# Mutating an antibody Fv against a phosphoribulokinase/uridine kinase domain-containing protein

The target is a phosphoribulokinase/uridine kinase domain-containing protein from Bacillota.

Target sequence: MEVRKLALEINGEIERLSKEKKSLLIAIDGRSASGKSSLARALCETHGYGLVSMDDFFLRSQQRTSERLSEIGGNIDYERFTEEVLLPLSRGKKVSYRPFNCQVMDFDEEKTLDLPGVVIVEGSYSLHPRFQDYYDLKIFLDLEPERQLNRIEKRNPDKFKDFKDKWIPMEEAYFNGFSIRRIADRVYSTDYCLETE

Starting Fv, numbered sequentially along each chain: VH: EVQLVQSGPEVKKPGASIKVSCRASGYIIALYAITWVRQAPGQGLEWMGWIHSLFDETNSAQKFQGRVTMTTDTSTSTAYMEVRSLRSDDTAVYYCARIIGNEGYGKYGYYWGQGTLVTVSS VL: DIVMTQSPLSLPVTLGQPASISCRSSRGLQLRNYYFLLNWFQQRPGQSPRRLIHNAYNRDSGVPDRFSGSGSRTDFTLKISRVEAEDVGVYYCMQSYDGTNTFGQGTKVEIK

Structure prediction before any mutation:
Amino acid sequence: MEVRKLALEINGEIERLSKEKKSLLIAIDGRSASGKSSLARALCETHGYGLVSMDDFFLRSQQRTSERLSEIGGNIDYERFTEEVLLPLSRGKKVSYRPFNCQVMDFDEEKTLDLPGVVIVEGSYSLHPRFQDYYDLKIFLDLEPERQLNRIEKRNPDKFKDFKDKWIPMEEAYFNGFSIRRIADRVYSTDYCLETE
Amino acid sequence: EVQLVQSGPEVKKPGASIKVSCRASGYIIALYAITWVRQAPGQGLEWMGWIHSLFDETNSAQKFQGRVTMTTDTSTSTAYMEVRSLRSDDTAVYYCARIIGNEGYGKYGYYWGQGTLVTVSS
Amino acid sequence: DIVMTQSPLSLPVTLGQPASISCRSSRGLQLRNYYFLLNWFQQRPGQSPRRLIHNAYNRDSGVPDRFSGSGSRTDFTLKISRVEAEDVGVYYCMQSYDGTNTFGQGTKVEIK
């Protein structure tokens, strides 16, 4: 399924939900190499939806304890994401936050979402139990494990061992430990989804 | 079951180095930090550092920075802690430990290795 | 490093009576969003340590409910509501603030 075709299908659902609610919060979670970022970009560029990436909400240095990093999804600043994004959106308010920059281990320049009608939250751990009740539509992008490994090996051979030995096992612990596929409203396979435009 | 099995006791001379191993079983070692703690005879617990290989992160107490190295080998499920330039006051039992994180089941705790006695004497 | 100071360092107790151990940190242990990064450990004679309490208040799995933790900011307390013979050992507080750890000196609990 091409990313553009999937974006059209999902936007049909968003438009249907928009008839019932003025502000919508949509989550896109899924397996590494499943095309989450490409899908979110296609939706936002075509329709002007707001976009929040989970990658903007990593912990700062002083928050990175051995205990926190050993929690499933614990490298995410859950508290800041909730306070700066989820709560304002749930109250119909303007969103303003400072993205985390991994290279300096601190905040970048402030981002603002004005007039938040439809907002897409994209990235690993978007459907973490702490956030699930905020979303109007929960999307999970799936991929056969062997195909996932093949895509990672072709795209990033230098990182393949780390994905196989570390990141994919963590990802599986997350999906299974919190039953993420069952919680999602929509599960799509991107086994046939080719590279983005 | 989760187990942490450490290498056996060692006797070293001042100026030498020691590398203590901690083999993990029953889980994927990359997903949890491994913490190293030592206890000199008749003394309290002293934190040395931790390593989390998924994130490629380490942290250590100031007194050990520059002479302690922590590593993991995910293929053998083993963590290592090396102390260089040993002194007699490095004589201690060295422990590795793993936190029981939030795994979606509400379980909390620590798994501990059995300890490794390192004796530094001339 | 954050300094953790325990009081008392030696605590003789009578079986069946309450016991209380204090721990003070050189700085506040609350991170952003209301976390108290303070732990309590027990080490029985000849054994590896065991964590009893995390986040200042929360018992670890399998820890008897006679153990409780309290406190805030810089001052924390471990209480044993009714001491049993198996509670003999050394108790440590440990901070996990800012990614570093520091143990207190330990409190040796003995039966009178």
């Amino acid at each position: 399924m091409e990313v553009r075709k999937l974006a059209l299908e999902i936007n049909g659902e968003i438009e249907r939900l928009s008839k019932e609610k003025k502000s919508l919060l949509i989550a896109i979670d899924g397996r590494s190499a499943s095309g989450k970022s490409s899908l979110a970009r296609a939706l936002c560029e075509t329709h002007g939806y707001g976009l929040v990436s989970m990658d903007d909400f990593f912990l700062r240095s002083q928050q990175r304890t051995s205990e926190r990093l050993s929690e499933i999804g614990g490298n995410i600043d859950y508290e800041r994401f909730t306070e700066e994004v989820l709560l304002p959106l749930s109250r119909g308010k303007k969103v303003s936050y400072r993205p985390f920059n991994c290279q300096v281990m601190d905040f970048d320049e402030e981002k603002t979402l004005d007039l938040p009608g439809v907002v897409i939250v994209e990235g690993s751990y978007s459907l973490h139990p702490r956030f699930q009740d905020y979303y109007d539509l929960k999307i999970f992008l799936d991929l056969e494990p062997e195909r996932q490994l093949n895509r990672i090996e072709k795209r990033n051979p230098d990182k393949f061992k780390d994905f196989k030995d570390k990141w994919i096992p963590m990802e599986e612990a997350y999906f299974n430990g919190f039953s993420i596929r069952r919680i999602a409203d929509r599960v799509y396979s991107t086994d046939y989804c080719l590279e983005t435009e | 079951e989760v187990q942490l099995v450490q290498s056996g006791p060692e006797v070293k001379k001042p100026g030498a180095s020691i590398k203590v191993s901690c083999r993990a079983s029953g889980y994927i070692i990359a997903l949890y930090a491994i913490t190293w703690v030592r206890q000199a005879p008749g003394q309290g617990l002293e934190w040395m550092g931790w390593i989390h290989s998924l994130f490629d992160e380490t942290n250590s107490a100031q007194k050990f920075q520059g002479r302690v190295t922590m590593t993991t080998d995910t293929s053998t499920s083993t963590a290592y802690m090396e102390v260089r330039s040993l002194r007699s006051d490095d004589t201690a039992v060295y422990y590795c430990a793993r936190i029981i994180g939030n795994e979606g089941y509400g379980k909390y705790g620590y798994y501990w290795g059995q300890g490794t006695l390192v004796t530094v004497s001339s | 490093d954050i300094v953790m100071t325990q009081s008392p360092l030696s605590l003789p107790v009578t079986l069946g009576q309450p016991a209380s151990i204090s721990c003070r940190s050189s700085r506040g242990l609350q991170l952003r969003n209301y976390y108290f990064l303070l732990n309590w450990f027990q080490q029985r004679p000849g054994q590896s340590p065991r964590r009893l309490i995390h986040n200042a208040y929360n018992r670890d799995s399998g820890v008897p409910d006679r153990f409780s933790g309290s406190g805030s900011r810089t001052d924390f307390t471990l209480k044993i509501s009714r001491v049993e013979a198996e509670d003999v050992g050394v108790y440590y507080c440990m901070q996990s603030y800012d990614g570093t750890n520091t143990f207190g000196q330990g409190t040796k609990v003995e039966i009178k």

All structures and binding effects here are computed predictions, not measurements.

## Heavy A33G + T35R

It would seem that heavy A33G + T35R leaves predicted affinity far below that of the starting design, our first reference. Heavy A33 normally rests against target S66 and hydrogen-bonds to S70 through its backbone, while heavy T35 makes no lasting contact. The variant has no reliable pose, so losing the methyl group and adding a bulky charge are both possible causes.

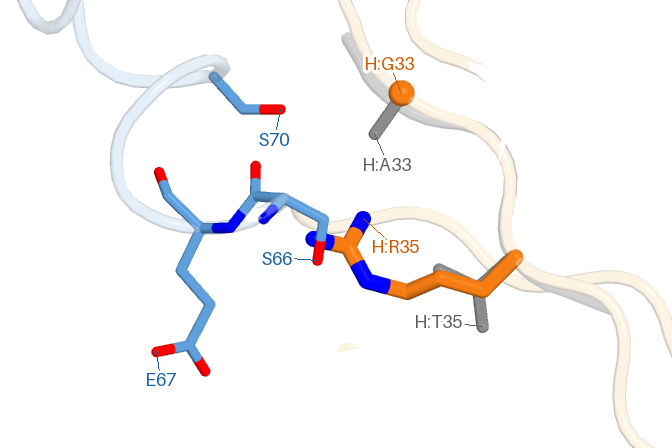
Heavy A33G + T35R laid onto the starting pose, with old side chains gray, new ones orange and target S66, E67 and S70 blue. Dashes in these pictures mark polar contacts in a single prediction; some don't hold up in repeat predictions, and the text doesn't count them.

## Heavy L54W + Y110K

Swapped into the reference, heavy L54W + Y110K sharply impairs modelled binding. Heavy L54 lies against target K166, W167 and M170, whereas heavy Y110 has no regular partner. Tryptophan may be too large for that patch, but without a trustworthy pose we can't separate it from the lysine.

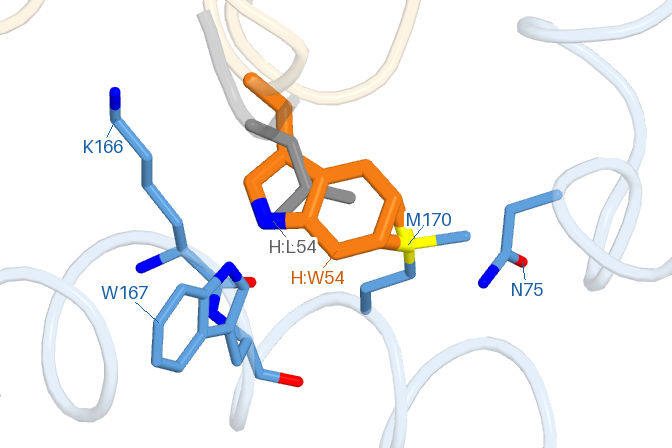
Heavy L54W with target N75, K166, W167 and M170.

## Heavy L54D + Y110S

If heavy L54D + Y110S is tested, it should come out far behind the reference. Again, no convincing pose emerges. Aspartate could in principle pair with target K166, but a charge beside nonpolar W167 and M170 may be costly. Removing the heavy Y110 ring could also contribute.

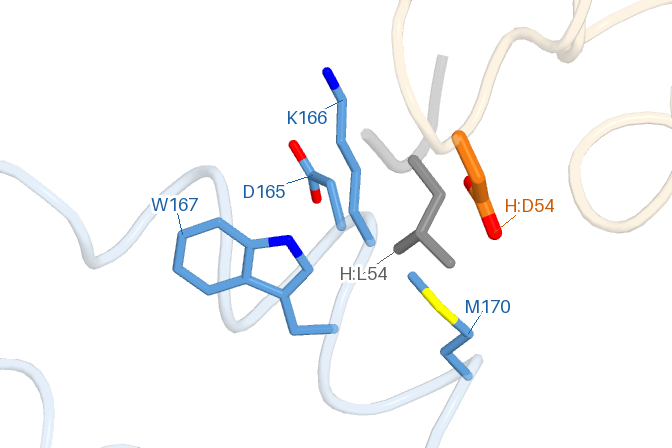
Heavy L54D with target D165, K166, W167 and M170.

## Heavy S53A + I99P

Heavy S53A + I99P appears to leave predicted affinity higher. Heavy A53 keeps the hydrogen bond to target K166, which uses the backbone and needs no hydroxyl. Heavy P99 touches target S70 as well as isoleucine's old partner E67, and may stiffen the base of CDR-H3.

Heavy Y110 now hydrogen-bonds to target E67 and heavy Y105 reaches F178, although heavy I28 and A30 lose their contacts. Both mutations enter the reference.

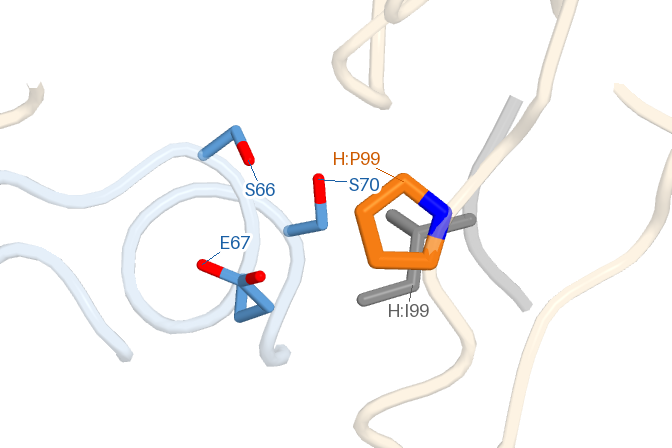
Heavy I99P with target S66, E67 and S70.

## Heavy G101V + light F36D

Adding heavy G101V + light F36D boosts modelled binding. Glycine only grazes target S70, E71 and I72, while valine settles against E67 and E71, plausibly covering the nonpolar stems of those glutamates. Hydrogen bonds also form from heavy N102 to target E71 and from light Y97 to target Q62.

Light 36 has no steady contact before or after, so any effect there is probably indirect. Both mutations carry forward.

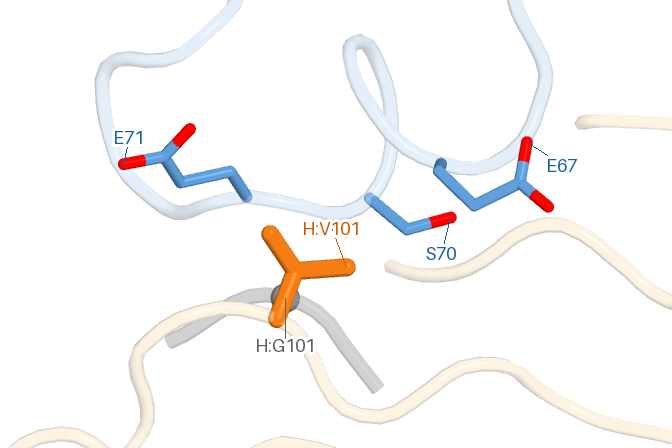
Heavy G101V with target E67, S70 and E71.

## Heavy A53W + light G99T

Heavy A53W + light G99T should finish far behind the reference. Heavy W53 leans on target K166 but loses the backbone hydrogen bond that serine and alanine both make. Light T99, like glycine, only skims target Q62, R64 and T65. Light-chain contacts with target R60, Q62 and Q63 also disappear, suggesting that the added bulk shifts the fit.

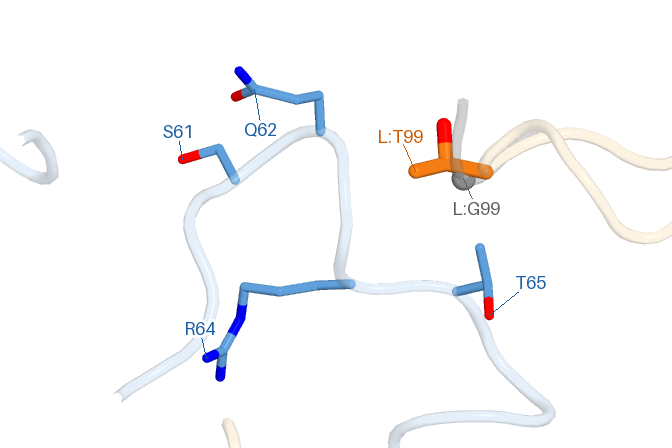
Light G99T with target S61, Q62, R64 and T65.

## Heavy Y110N + light D98Q

It would seem that heavy Y110N + light D98Q leaves predicted affinity about where it was. Heavy 110 loses its hydrogen bond to target E67, while the longer light Q98 makes fuller contact with target Q62. Heavy N102 trades its bond to target E71 for bonds to the backbone of S70 and I72. These exchanges may cancel, and the reference stays.

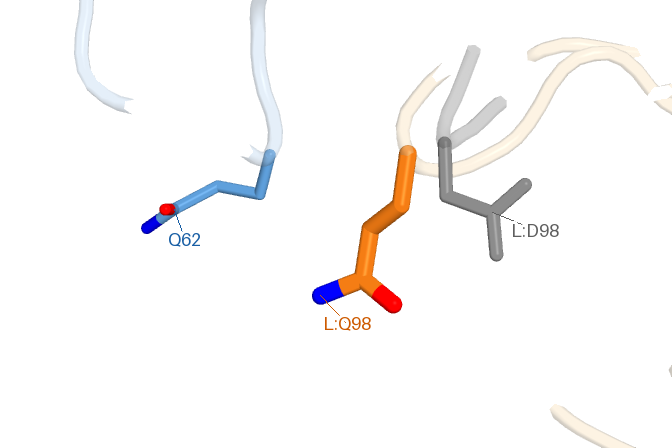
Light D98Q with target Q62.

## Heavy F55L + light Y97W

In the reference, heavy F55L + light Y97W severely weakens modelled binding. Heavy F55 spans target L69, N75 and W167; leucine keeps L69 and finds M170 but releases the other two. Nearby, heavy L54 loses target W167 and heavy A53 loses its bond to K166.

Light W97 still touches target Q62, now hydrogen-bonding through its backbone. The loosened CDR-H2 is the likelier explanation, though neither mutation is tested alone.

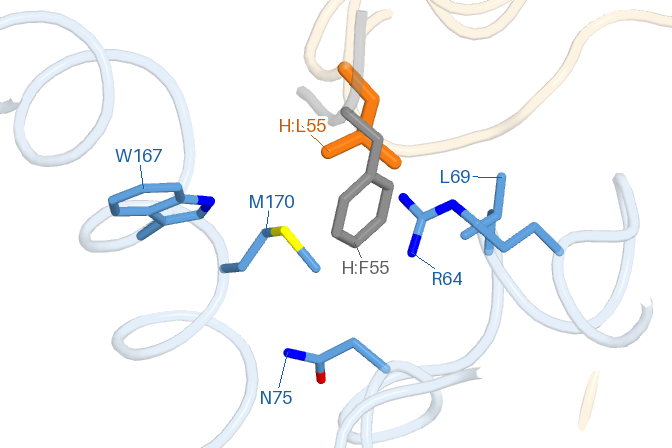
Heavy F55L with target R64, L69, N75, W167 and M170.

## Heavy L31N + light Y34L

If tested, heavy L31N + light Y34L should trail the reference. Heavy L31 covers target P169 and M170, a nonpolar surface suited to leucine, and asparagine leaves it to brush L69 and S70. Light L34 retains tyrosine's contact with target E79 but cannot hydrogen-bond to E83. Either loss could matter.

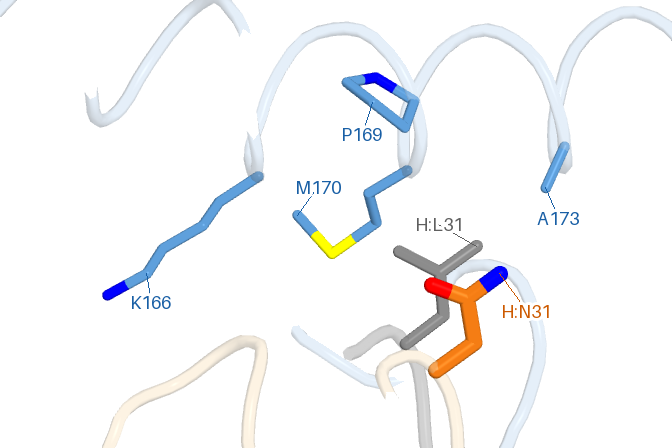
Heavy L31N with target K166, P169, M170 and A173.

## Heavy N102H + light Y34D

Heavy N102H + light Y34D seems to leave predicted affinity roughly unchanged. Histidine gives up asparagine's hydrogen bond and packing with target E71. Light D34 loses the bond to target E83 and scarcely reaches E79.

Heavy V101 gains target S70, but the contacts don't really explain why these losses are tolerated. The bond to E83 looks dispensable here, and neither mutation is kept.

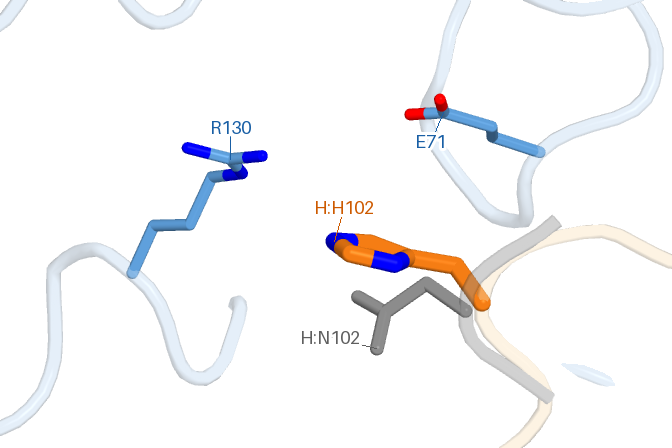
Heavy N102H with target E71 and R130.

## Heavy E57Y + light R32M

Swapping in heavy E57Y + light R32M makes little difference to modelled binding. Heavy 57 loses its salt bridge to target R64 and finds no replacement. Light R32 has mixed surroundings, pairing with target D77 but sitting near positive R60 and R80. Methionine drops both the attraction and the repulsion and lies against R60, Q62 and Q63. A gain there might offset a loss at heavy 57. The reference stands.

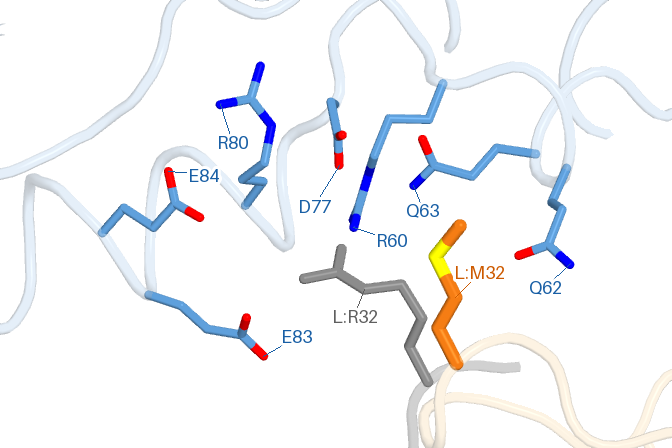
Light R32M with target R60, Q62, Q63, D77 and R80.

## Heavy F55W + light Y35I

Heavy F55W + light Y35I should come out behind the reference. Tryptophan keeps phenylalanine's partners, adds target M170 and hydrogen-bonds to the L69 backbone. Isoleucine, however, loses both the hydrogen bond and the packing that light Y35 makes with target E79, and neighboring light L31, R32 and Y34 shed contacts too. That points toward CDR-L1, without clearing the tryptophan.

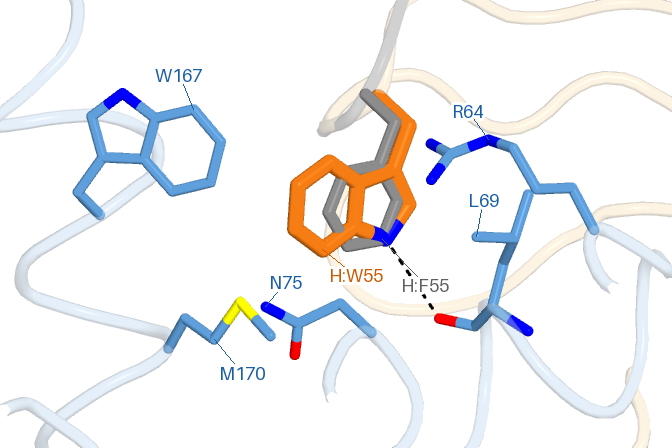
Heavy F55W with target L69, N75, W167 and M170.

## Heavy G104V + light R32F

It would seem that heavy G104V + light R32F raises predicted affinity. Valine reaches target F178, a hydrophobic contact that glycine lacks, and adjacent heavy E103 forms a salt bridge with target R130. Light F32, like methionine, covers target R60, Q62 and Q63 without arginine's charge conflict, and light Y34 gains a hydrogen bond to R60.

These gains apparently outweigh losing the salt bridge to target D77 and the bonds from heavy N102 and Y110. The pair joins the reference.

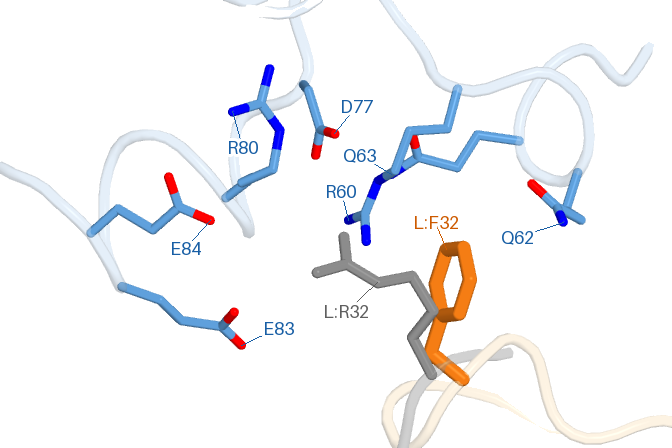
Light R32F with target R60, Q62, Q63, D77 and R80.

## Heavy L54A + V104A

Put into the reference, heavy L54A + V104A hardly alters modelled binding. Heavy A104 still reaches target F178, while heavy A54 only grazes leucine's partners K166, W167 and M170. Heavy F55 shifts from target W167 to M170, perhaps compensating.

Leucine's packing thus seems optional, so the earlier tryptophan and aspartate variants may suffer from bulk, charge or their heavy 110 partners. The reference is unchanged.

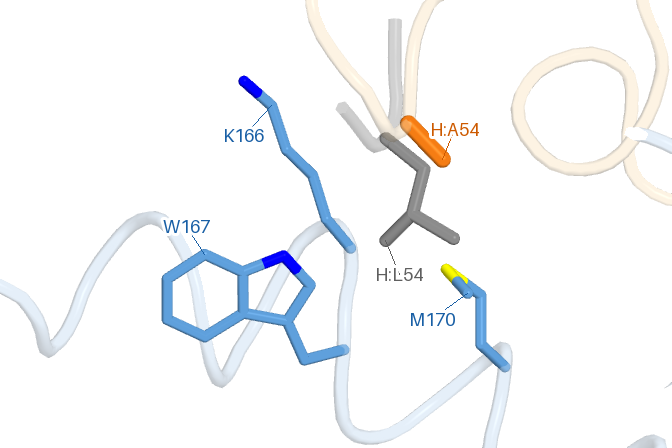
Heavy L54A with target K166, W167 and M170.

## Light L31Y + Y34F

If light L31Y + Y34F is tested, it should fall behind the reference. Light Y31 hydrogen-bonds to target Q63 and R68 but loses leucine's packing on Q62, which light F32 also releases. Without a hydroxyl, light F34 keeps target E79 but loses the bonds to R60 and E83.

Since the Y34D variant holds level, the hydroxyl may not be the whole story, although the R60 bond is absent from that earlier reference.

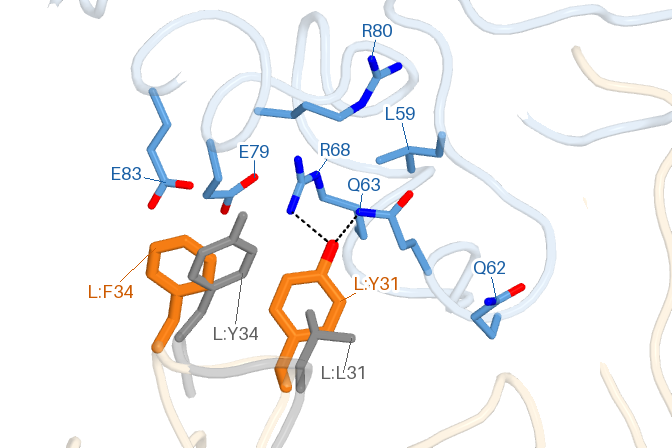
Light L31Y + Y34F with target Q62, Q63, R68, E79 and E83.

## What the predictions favor

The best design carries heavy S53A + I99P + G101V + G104V and light R32F + F36D. It has a confidently modelled interface and is predicted to bind far better than the start.

Final Fv: VH: EVQLVQSGPEVKKPGASIKVSCRASGYIIALYAITWVRQAPGQGLEWMGWIHALFDETNSAQKFQGRVTMTTDTSTSTAYMEVRSLRSDDTAVYYCARPIVNEVYGKYGYYWGQGTLVTVSS VL: DIVMTQSPLSLPVTLGQPASISCRSSRGLQLFNYYDLLNWFQQRPGQSPRRLIHNAYNRDSGVPDRFSGSGSRTDFTLKISRVEAEDVGVYYCMQSYDGTNTFGQGTKVEIK

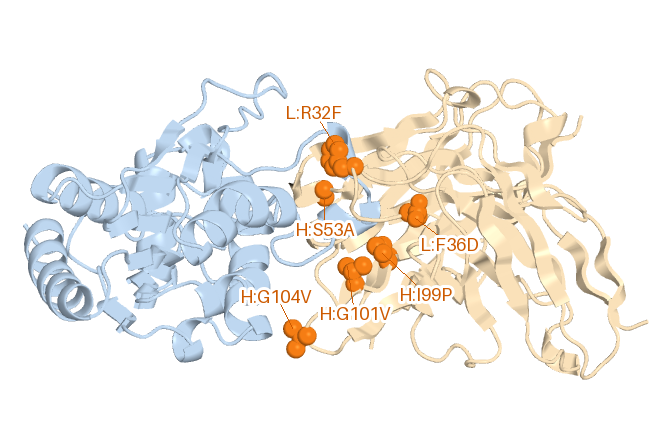
The final complex, with the target pale blue, the binder pale orange and side chains that differ from the start as orange spheres.

Every mutation is tested in a pair, so individual preferences remain inferences. The heavy chain holds target S66 to E71 through A33, W50, H52, P99 and V101, with light R51 pairing with E67. The predictions favor compact nonpolar residues at heavy 99 and 101, and alanine or valine at heavy 104 against target F178.

Around target K166, W167 and M170, they favor leucine at heavy 31, a small residue at 53 that preserves the backbone bond, leucine or alanine at 54, and phenylalanine at 55. On the light chain, they favor L31 and uncharged F32 over target R60, Q62 and Q63, with tyrosines at 34 and 35 facing E79 and E83.

The changes to avoid are those found in the weakest variants, especially heavy A33G + T35R, tryptophan at heavy 53 or 54, aspartate at 54 and leucine at 55. Extra hydrogen bonds at one position don't ensure better predicted binding when neighboring contacts are lost.